# Designing a minibinder against ApxIIC

Our target was the RTX-II toxin-activating lysine-acyltransferase ApxIIC.

Target sequence: MMLKNDFNVLGQIAWLWANSPMHRNWSVSLLMKNVIPAIENDQYLLLVDDGFPIAYCSWAKLTLESEARYVKDTNSLKIDDWNAGDRIWIIDWIAPFGDSSLLYKHMRQRFPYDIGRAIRIYPSKKDTGKIIYLKGGKITKKVAEKTFLQYEQELITALQ

Starting binder: MIGFFDDDELEEAFWDALSYGDLDDFSEEELEKLVAAFRRLQERRPDVARRILENLEPDLAERIRRAAAAR

Structure prediction before any mutation:
């Protein structure tokens, strides 16, 4: 359920979407589908500089079942999927003015002991997307790699 | 949908080089790819390119700046 202050947050995120070449041509319904669950679950980070929004990302905490659906179809998530499990996926990442590194630093501090994944889609290419692996600031590269290999094996099995 | 730099070429070069989220651990080959994409962004969006460098770790930003100037 959206609260009154949440519409201000939605407006700031919509501003970022409008300034992003990757996102600005998406329908309003797709914006709402991707953003409302993040706001309702408080699973987003919005950076503001001098009163202006500069960066936004959102994440979902998926079950293995919903993660398998998400990998097959990035439009398959329902609002109830977003906080049903513990497998972190970055859903949107928007920093159209050059602030991605700042957003990334904040996210690694927010989740210092967690790992996450994202699906990278290139509008200029026809591929279905590539899984990107992210780690918190206090996890070593070796530990993260081991965990991601385990997740890959679990996902492959679930997709059969 | 994730778009780290909101530029397809720079984004591709960045994520191909980025190993598990470590922004300061790039090989010379990875840096070369990043610099090429960065130069093309500089031509199109110099204000965004400047801000990207301002937000990167100082050592990495200097490596990119130096390599981009050297051609």
């Amino acid at each position: 359920m959206m609260l009154k202050n949440d519409f201000n947050v939605l407006g700031q995120i919509a501003w970022l979407w409008a300034n992003s070449p990757m996102h600005r041509n998406w329908s309003v319904s797709l914006l709402m589908k991707n953003v409302i669950p993040a706001i309702e679950n408080d699973q987003y980070l919005l950076l503001v500089d001098d009163g202006f929004p500069i960066a936004y990302c959102s994440w979902a905490k998926l079950t293995l079942e919903s993660e398998a659906r998400y990998v097959k179809d990035t439009n398959s998530l329902k609002i109830d999927d977003w906080n049903a499990g513990d497998r972190i996926w970055i859903i949107d990442w928007i920093a159209p003015f050059g602030d991605s590194s700042l957003l990334y630093k904040h996210m690694r501090q927010r989740f210092p002991y967690d790992i996450g994944r994202a699906i990278r889609i290139y509008p200029s290419k026809k591929d279905t997307g590539k899984i990107i692996y992210l780690k918190g600031g206090k996890i070593t590269k070796k530990v993260a790699e081991k965990t991601f290999l385990q997740y890959e094996q679990e996902l492959i099995t679930a997709l059969q | 949908m994730i778009g780290f730099f909101d530029d397809d070429e720079l984004e591709e070069a960045f994520w191909d080089a980025l190993s598990y989220g470590d922004l300061d651990d790039f090989s010379e080959e990875e840096l070369e790819k990043l610099v090429a994409a960065f130069r093309r962004l500089q031509e199109r969006r110099p204000d965004v390119a400047r801000r990207i460098l301002e937000n990167l770790e100082p050592d990495l930003a200097e490596r990119i700046r130096r390599a981009a100037a050297a051609r």

Every structure and outcome that follows was predicted by a model, and none was measured.

## The N-terminal strand and the third helix

Round 1 combined Met1→Tyr + Glu12→Lys + Arg51→His. The binder's Met1 had formed backbone hydrogen bonds with target Ile91 and Trp93, its Glu12 a salt bridge with target Lys125, and its Arg51 bridges with target Asp49 and Asp99. The modelled interface deteriorated, so the starting design remained our baseline. No reliable pose emerged, but disrupting both sets of charge pairs may have contributed.

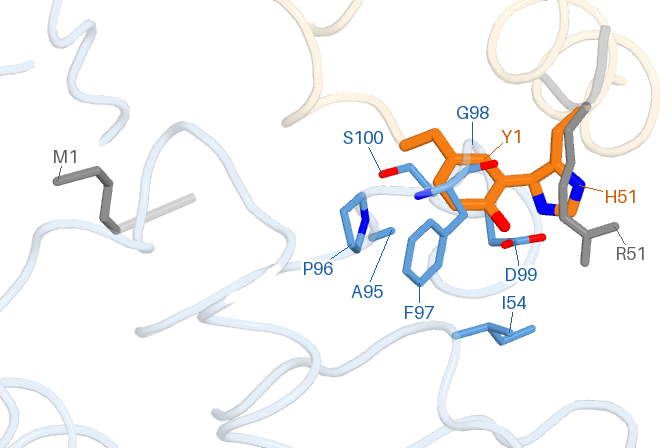
Met1→Tyr + Arg51→His on the earlier pose, with target Phe97, Gly98 and Asp99; old side chains are gray, new ones orange and target residues blue. Dashes in these pictures mark polar contacts in a single prediction; some don't hold up in repeat predictions, and the text doesn't count them.

Round 2 brought Ile2→Asn + Glu12→Tyr + Arg45→Trp. In the binder, Ile2 had nestled against target Trp93, Ala118 and Arg120, Glu12 had touched target Tyr122 and Lys125, and Arg45 had no regular partner. The variant was predicted to bind more weakly. Its placement was uncertain, though polar asparagine plausibly suited isoleucine's greasy site poorly.

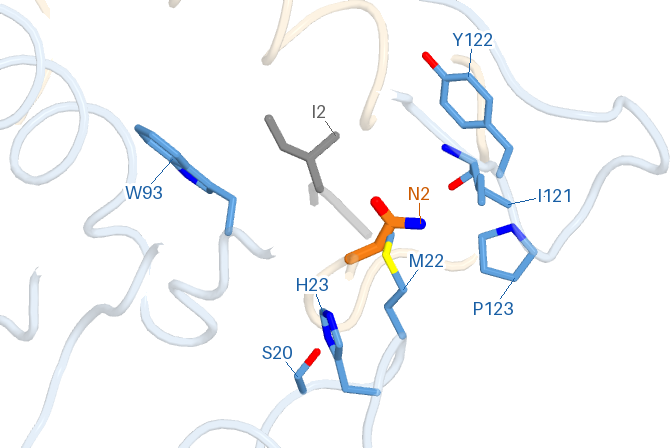
Ile2→Asn on the earlier pose, with target Met22, Trp93 and Ile121.

Next came Met1→Tyr + Phe4→Val + Ile52→Asn. The methionine had rested on target Met22, Trp26 and Ile121, the phenylalanine on target Trp93 and Ser100, and the isoleucine on target Gly98. Predicted binding was about the same, and the baseline stayed. Tyrosine kept target Trp26 and Ile121 and hydrogen-bonded to Thr74. Valine only grazed its neighbours, while asparagine hydrogen-bonded to target Gly98 and Ser101. New polar contacts may have offset lost packing.

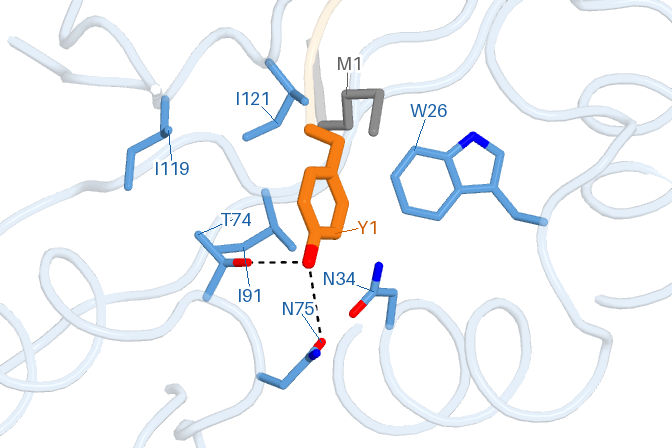
Met1→Tyr among target Trp26, Thr74 and Ile121.

## The first helix and the loop before it

In round 4 we had Asp6→Thr + Trp15→Tyr + Arg51→Tyr. The aspartate had hydrogen-bonded to target Ser20, the tryptophan had covered target Arg120, Ile132 and Leu134, and the arginine had paired with target Asp49 and Asp99. The modelled interaction got weaker. Without a trustworthy pose, we could only suspect the smaller ring or the lost positive charge.

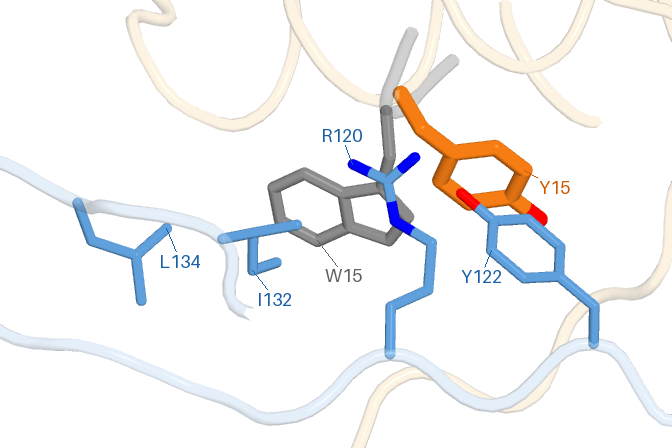
Trp15→Tyr with target Arg120, Ile132 and Leu134.

Round 5 tried Met1→Glu + Glu11→Asp + Arg51→Tyr, at positions that had touched target Trp26, Tyr122 and Asp99, respectively. This combination was predicted to weaken binding. The model could not place it reliably, but a charge in methionine's hydrophobic surroundings was probably unwelcome.

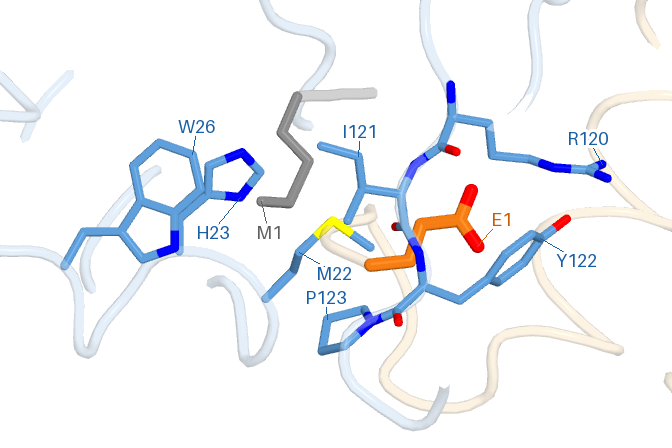
Met1→Glu on the earlier pose, with target Met22, Trp26 and Ile121.

Then came Phe4→His + Asp6→Ser + Arg51→Tyr, replacing partners of target Trp93, Ser20 and Asp99, respectively. The modelled interface deteriorated, leaving no dependable contacts to read. All three variants with tyrosine at binder position 51 had lost ground, suggesting that the charge mattered, although that mutation never came alone.

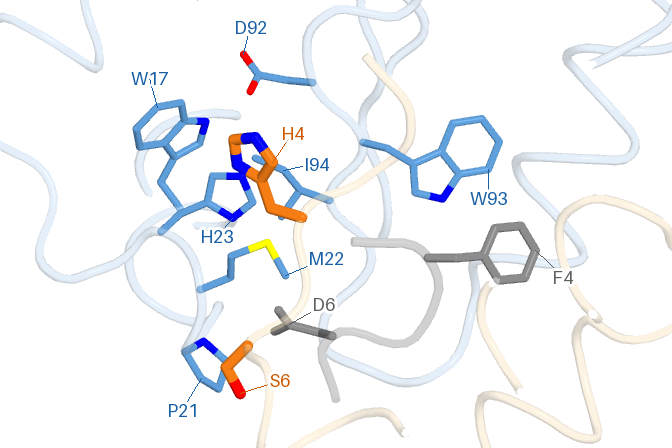
Phe4→His + Asp6→Ser on the earlier pose, with target Pro21, Met22 and Trp93.

## Around the target's Phe97 loop

Round 7 made Asp16→Glu + Leu18→Phe + Arg51→Lys. The aspartate had bridged to target Arg120 and Lys130, the leucine had lacked a steady partner, and the arginine had held target Asp49 and Asp99. This design was predicted to bind far more tightly and became the baseline.

In a shifted pose, binder Phe18 met target Tyr104. The lysine kept the bridge to target Asp99 and made hydrogen bonds with Phe97 and Ser101, while the glutamate only brushed the target. Adding aromatic packing while preserving charge was a likely explanation, though no single mutation could take the credit.

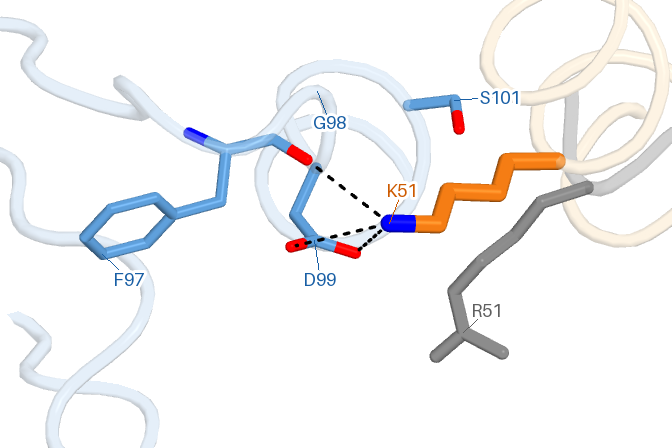
Arg51→Lys with target Phe97, Asp99 and Ser101, the old binder overlaid on the new pose.

On that background, round 8 added Asp6→Gly + Asp7→Ser + Lys33→Arg. Binder Asp6 had leaned on target Pro21, binder Asp7 had skimmed target Pro123, and the lysine had no lasting contact. The modelled interaction got stronger, and all three mutations joined the baseline.

Serine settled against target Pro96 and Phe97, glycine lightly touched target Ala95 and Ser100, and arginine found no steady partner. Nearby, the backbone of binder Phe5 gained a hydrogen bond to target Ser100. A more flexible, less acidic loop may have fitted this surface more closely.

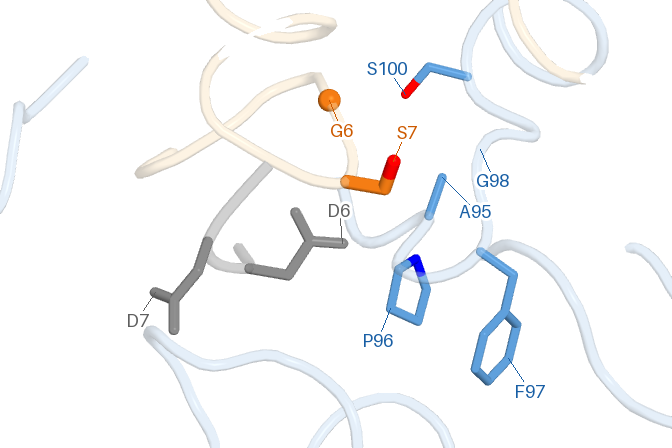
Asp6→Gly + Asp7→Ser with target Pro96, Phe97 and Ser100, the old binder overlaid on the new pose.

## The N-terminal strand and the loop after the first helix

Round 9 combined Met1→Phe + Gly3→Ser + Tyr20→Arg. The methionine had lain against target Trp26, Thr74 and Ile121, the glycine had made only glancing contacts, and the tyrosine had sat among target Tyr133, Lys135, Lys141 and Phe148. The modelled interface deteriorated sharply, with no credible pose. Since an aromatic first residue had been tolerated in round 3, suspicion fell more on arginine beside two lysines, or on losing glycine's flexibility.

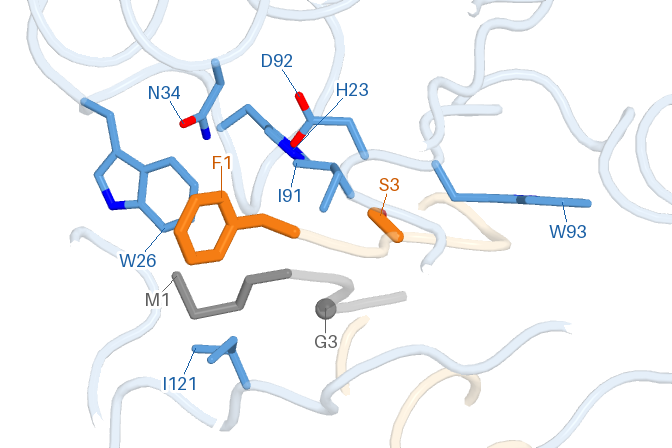
Met1→Phe + Gly3→Ser with target Trp26, Trp93 and Ile121.

Round 10 tried Phe4→Tyr + Asp22→Leu + Asn55→Tyr. The phenylalanine had only grazed target Trp93, the aspartate had bridged target Arg108 and Lys135, and the asparagine had hydrogen-bonded to target Ser101. The result was predicted to bind far more weakly. The binder moved, and its Tyr4 scarcely reached target Pro123. Leucine found no partner, and binder Tyr55 touched target Ser101 and Leu102 without the hydrogen bond. Those lost polar links probably mattered.

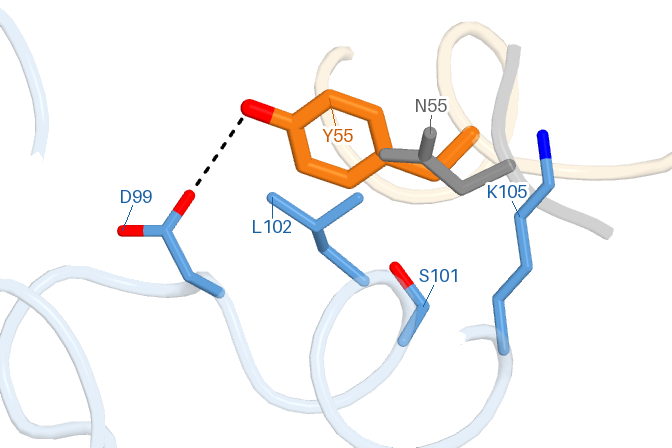
Asn55→Tyr with target Ser101, Leu102 and Lys105.

Next we had Phe4→Glu + Glu16→Thr + Glu57→Arg. In the baseline, Phe4 had brushed target Trp93, while the two glutamates had paired with target Arg120 and Arg108, respectively. The modelled interaction got much weaker. In the altered pose, the new glutamate hydrogen-bonded to target Ser100, but both salt bridges vanished and binder Phe5 left target Trp93. The losses apparently outweighed the new contacts.

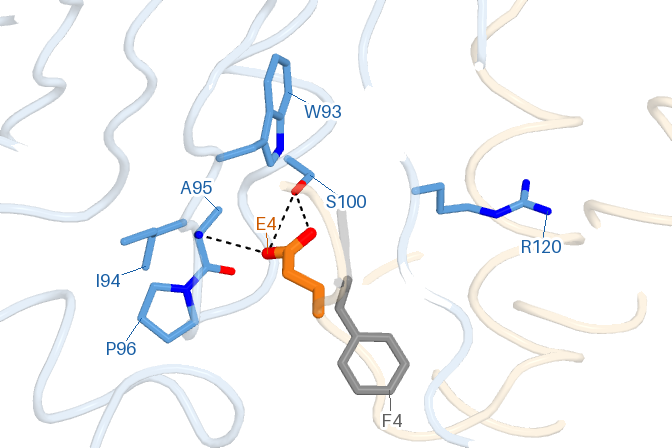
Phe4→Glu with target Trp93, Ala95 and Ser100.

Round 12 brought Tyr20→Glu + Asp22→Gly + Leu56→Ile. The tyrosine had engaged target Tyr133 and Phe148, the aspartate target Arg108 and Lys135, and the leucine target Tyr104. Together, these mutations were predicted to weaken binding greatly. As the pose changed, glutamate paired with target Lys130, glycine hardly touched target Lys141, and isoleucine lost steady contact. A new charge pair seemingly could not replace the ring's packing and the original bridges.

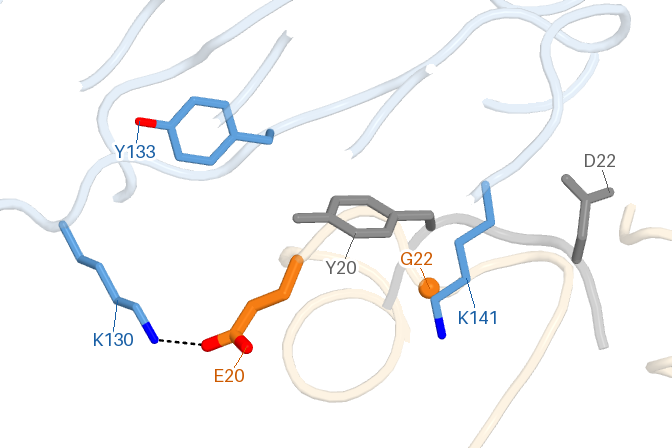
Tyr20→Glu + Asp22→Gly with target Lys130, Tyr133 and Lys141, the old binder overlaid on the new pose.

## Around the target's Ser100 and Ser101

Round 13 made Gly3→Phe + Gly6→Asp + Trp15→Arg. Both glycines had touched the target lightly, and the tryptophan had rested on target Ser100 and Ser101. The modelled interface deteriorated markedly. Arginine reached target Tyr104 and Ile132 in a displaced pose, phenylalanine skimmed target Met22, and aspartate held nothing. The binder's first two residues lost hydrogen bonds, perhaps because the glycines had permitted the backbone shape they needed.

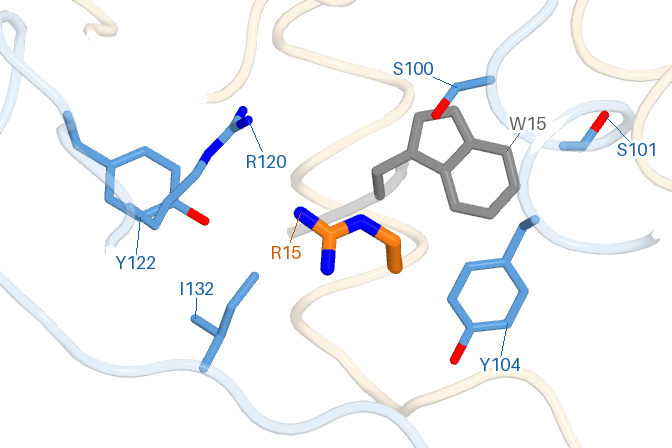
Trp15→Arg with target Ser100, Ser101, Tyr104 and Ile132.

Then came Gly3→Asp + Trp15→Leu + Asn55→Phe. The glycine had brushed target Met22, Arg120 and Ile121, while the other two had shared target Ser101. Here the modelled interaction got far weaker. No pose was certain enough to explain why, though leucine offered less surface and phenylalanine lacked asparagine's hydrogen-bonding amide.

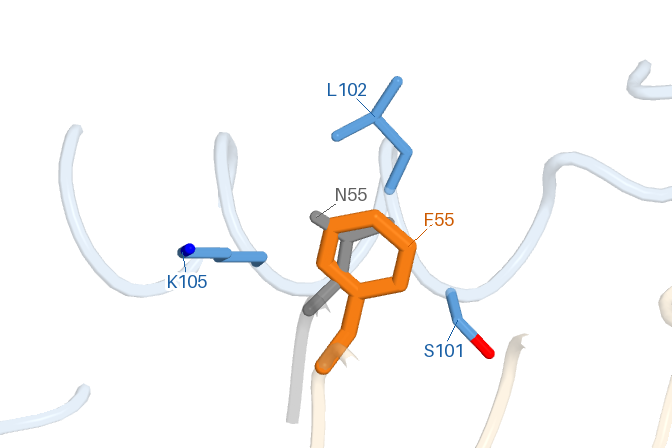
Asn55→Phe with target Ser101, Leu102 and Lys105.

## The surface around the target's Trp93

Round 15 combined Phe5→Tyr + Ser7→Asp + Glu11→Asp. The phenylalanine had fitted among target Trp93, Arg120 and Ile132, the serine against target Pro96 and Phe97, and the glutamate loosely beside target Gly98 and Ser100. This variant was predicted to bind much more weakly. With the binder repositioned, tyrosine lay on target Pro21 and Pro96, binder Asp7 had no steady contact, and binder Asp11 grazed target Arg120. The added hydroxyl and the new charge may have suited their largely nonpolar sites poorly.

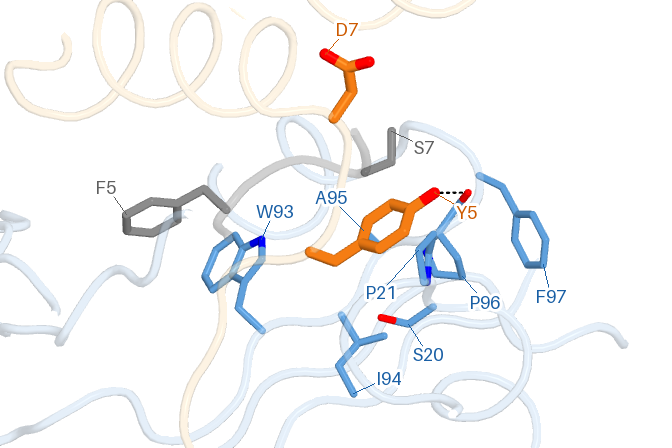
Phe5→Tyr + Ser7→Asp with target Pro21, Trp93, Pro96 and Phe97, the old binder overlaid on the new pose.

Round 16 tried Ile2→Thr + Asp22→Leu + Val48→Lys. The isoleucine had tucked against target Ile90, Trp93 and Ala118, the aspartate had bridged target Arg108 and Lys135, and the valine had touched target Gly98. The trio was predicted to weaken binding severely. The pose shifted: threonine hydrogen-bonded to target Tyr70, leucine met target Glu145, and lysine paired with target Asp99. Binder Met1 lost its backbone bond to target Ile91, suggesting that the strand slipped without its hydrophobic anchor.

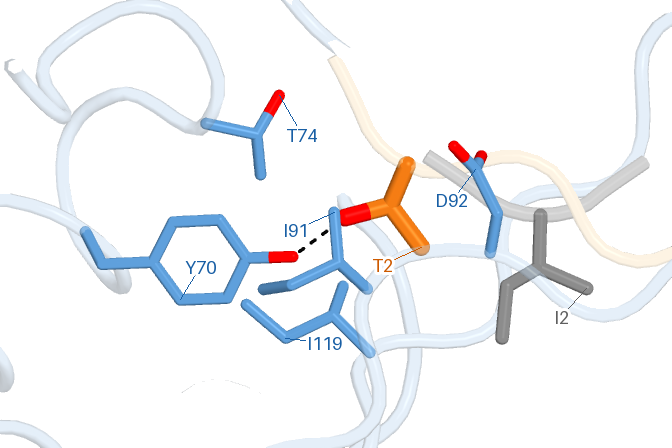
Ile2→Thr with target Tyr70, Thr74 and Ile91, the old binder overlaid on the new pose.

## The whole interface

The best design came from round 8 and carried Asp6→Gly + Asp7→Ser + Asp16→Glu + Leu18→Phe + Lys33→Arg + Arg51→Lys. Its interface was confidently modelled, and it was predicted to bind far more tightly than the start.

Final binder: MIGFFGSDELEEAFWEAFSYGDLDDFSEEELERLVAAFRRLQERRPDVARKILENLEPDLAERIRRAAAAR

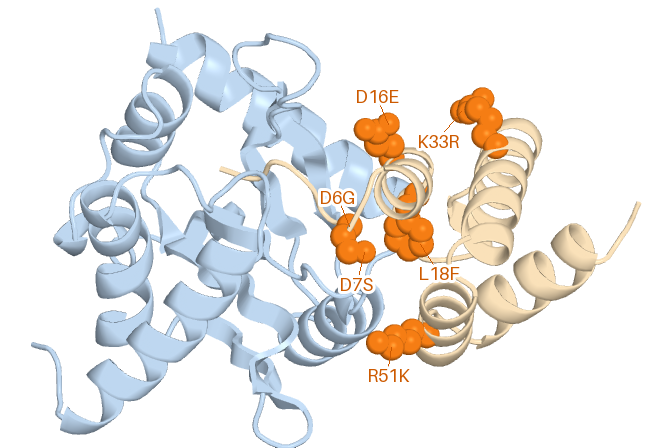
The final complex, with the target pale blue, the binder pale orange and the changed side chains as orange spheres.

So what did this target want? Mutations always came in threes, so each preference was an inference. The predictions favored a hydrophobic start to the binder: Met1 and Ile2 paired their backbones with the target's, and Phe5 lay against target Trp93. They also favored small, uncharged residues at binder positions 3, 6 and 7.

Further along, they favored aromatic rings, with binder Trp15 over target Ser100 and Ser101, binder Phe18 on target Tyr104, and binder Tyr20 against target Tyr133 and Phe148. Acids at binder positions 12, 16, 22, 25 and 57 complemented target Arg120, Arg108 and Lys135. On the binder's third helix, Lys51 supplied a positive charge for target Asp99, and Asn55 a hydrogen bond for target Ser101.

The predictions went against combinations that made the hydrophobic anchors polar, replaced the glycines at positions 3 and 6, or removed those salt bridges, even when new contacts appeared elsewhere.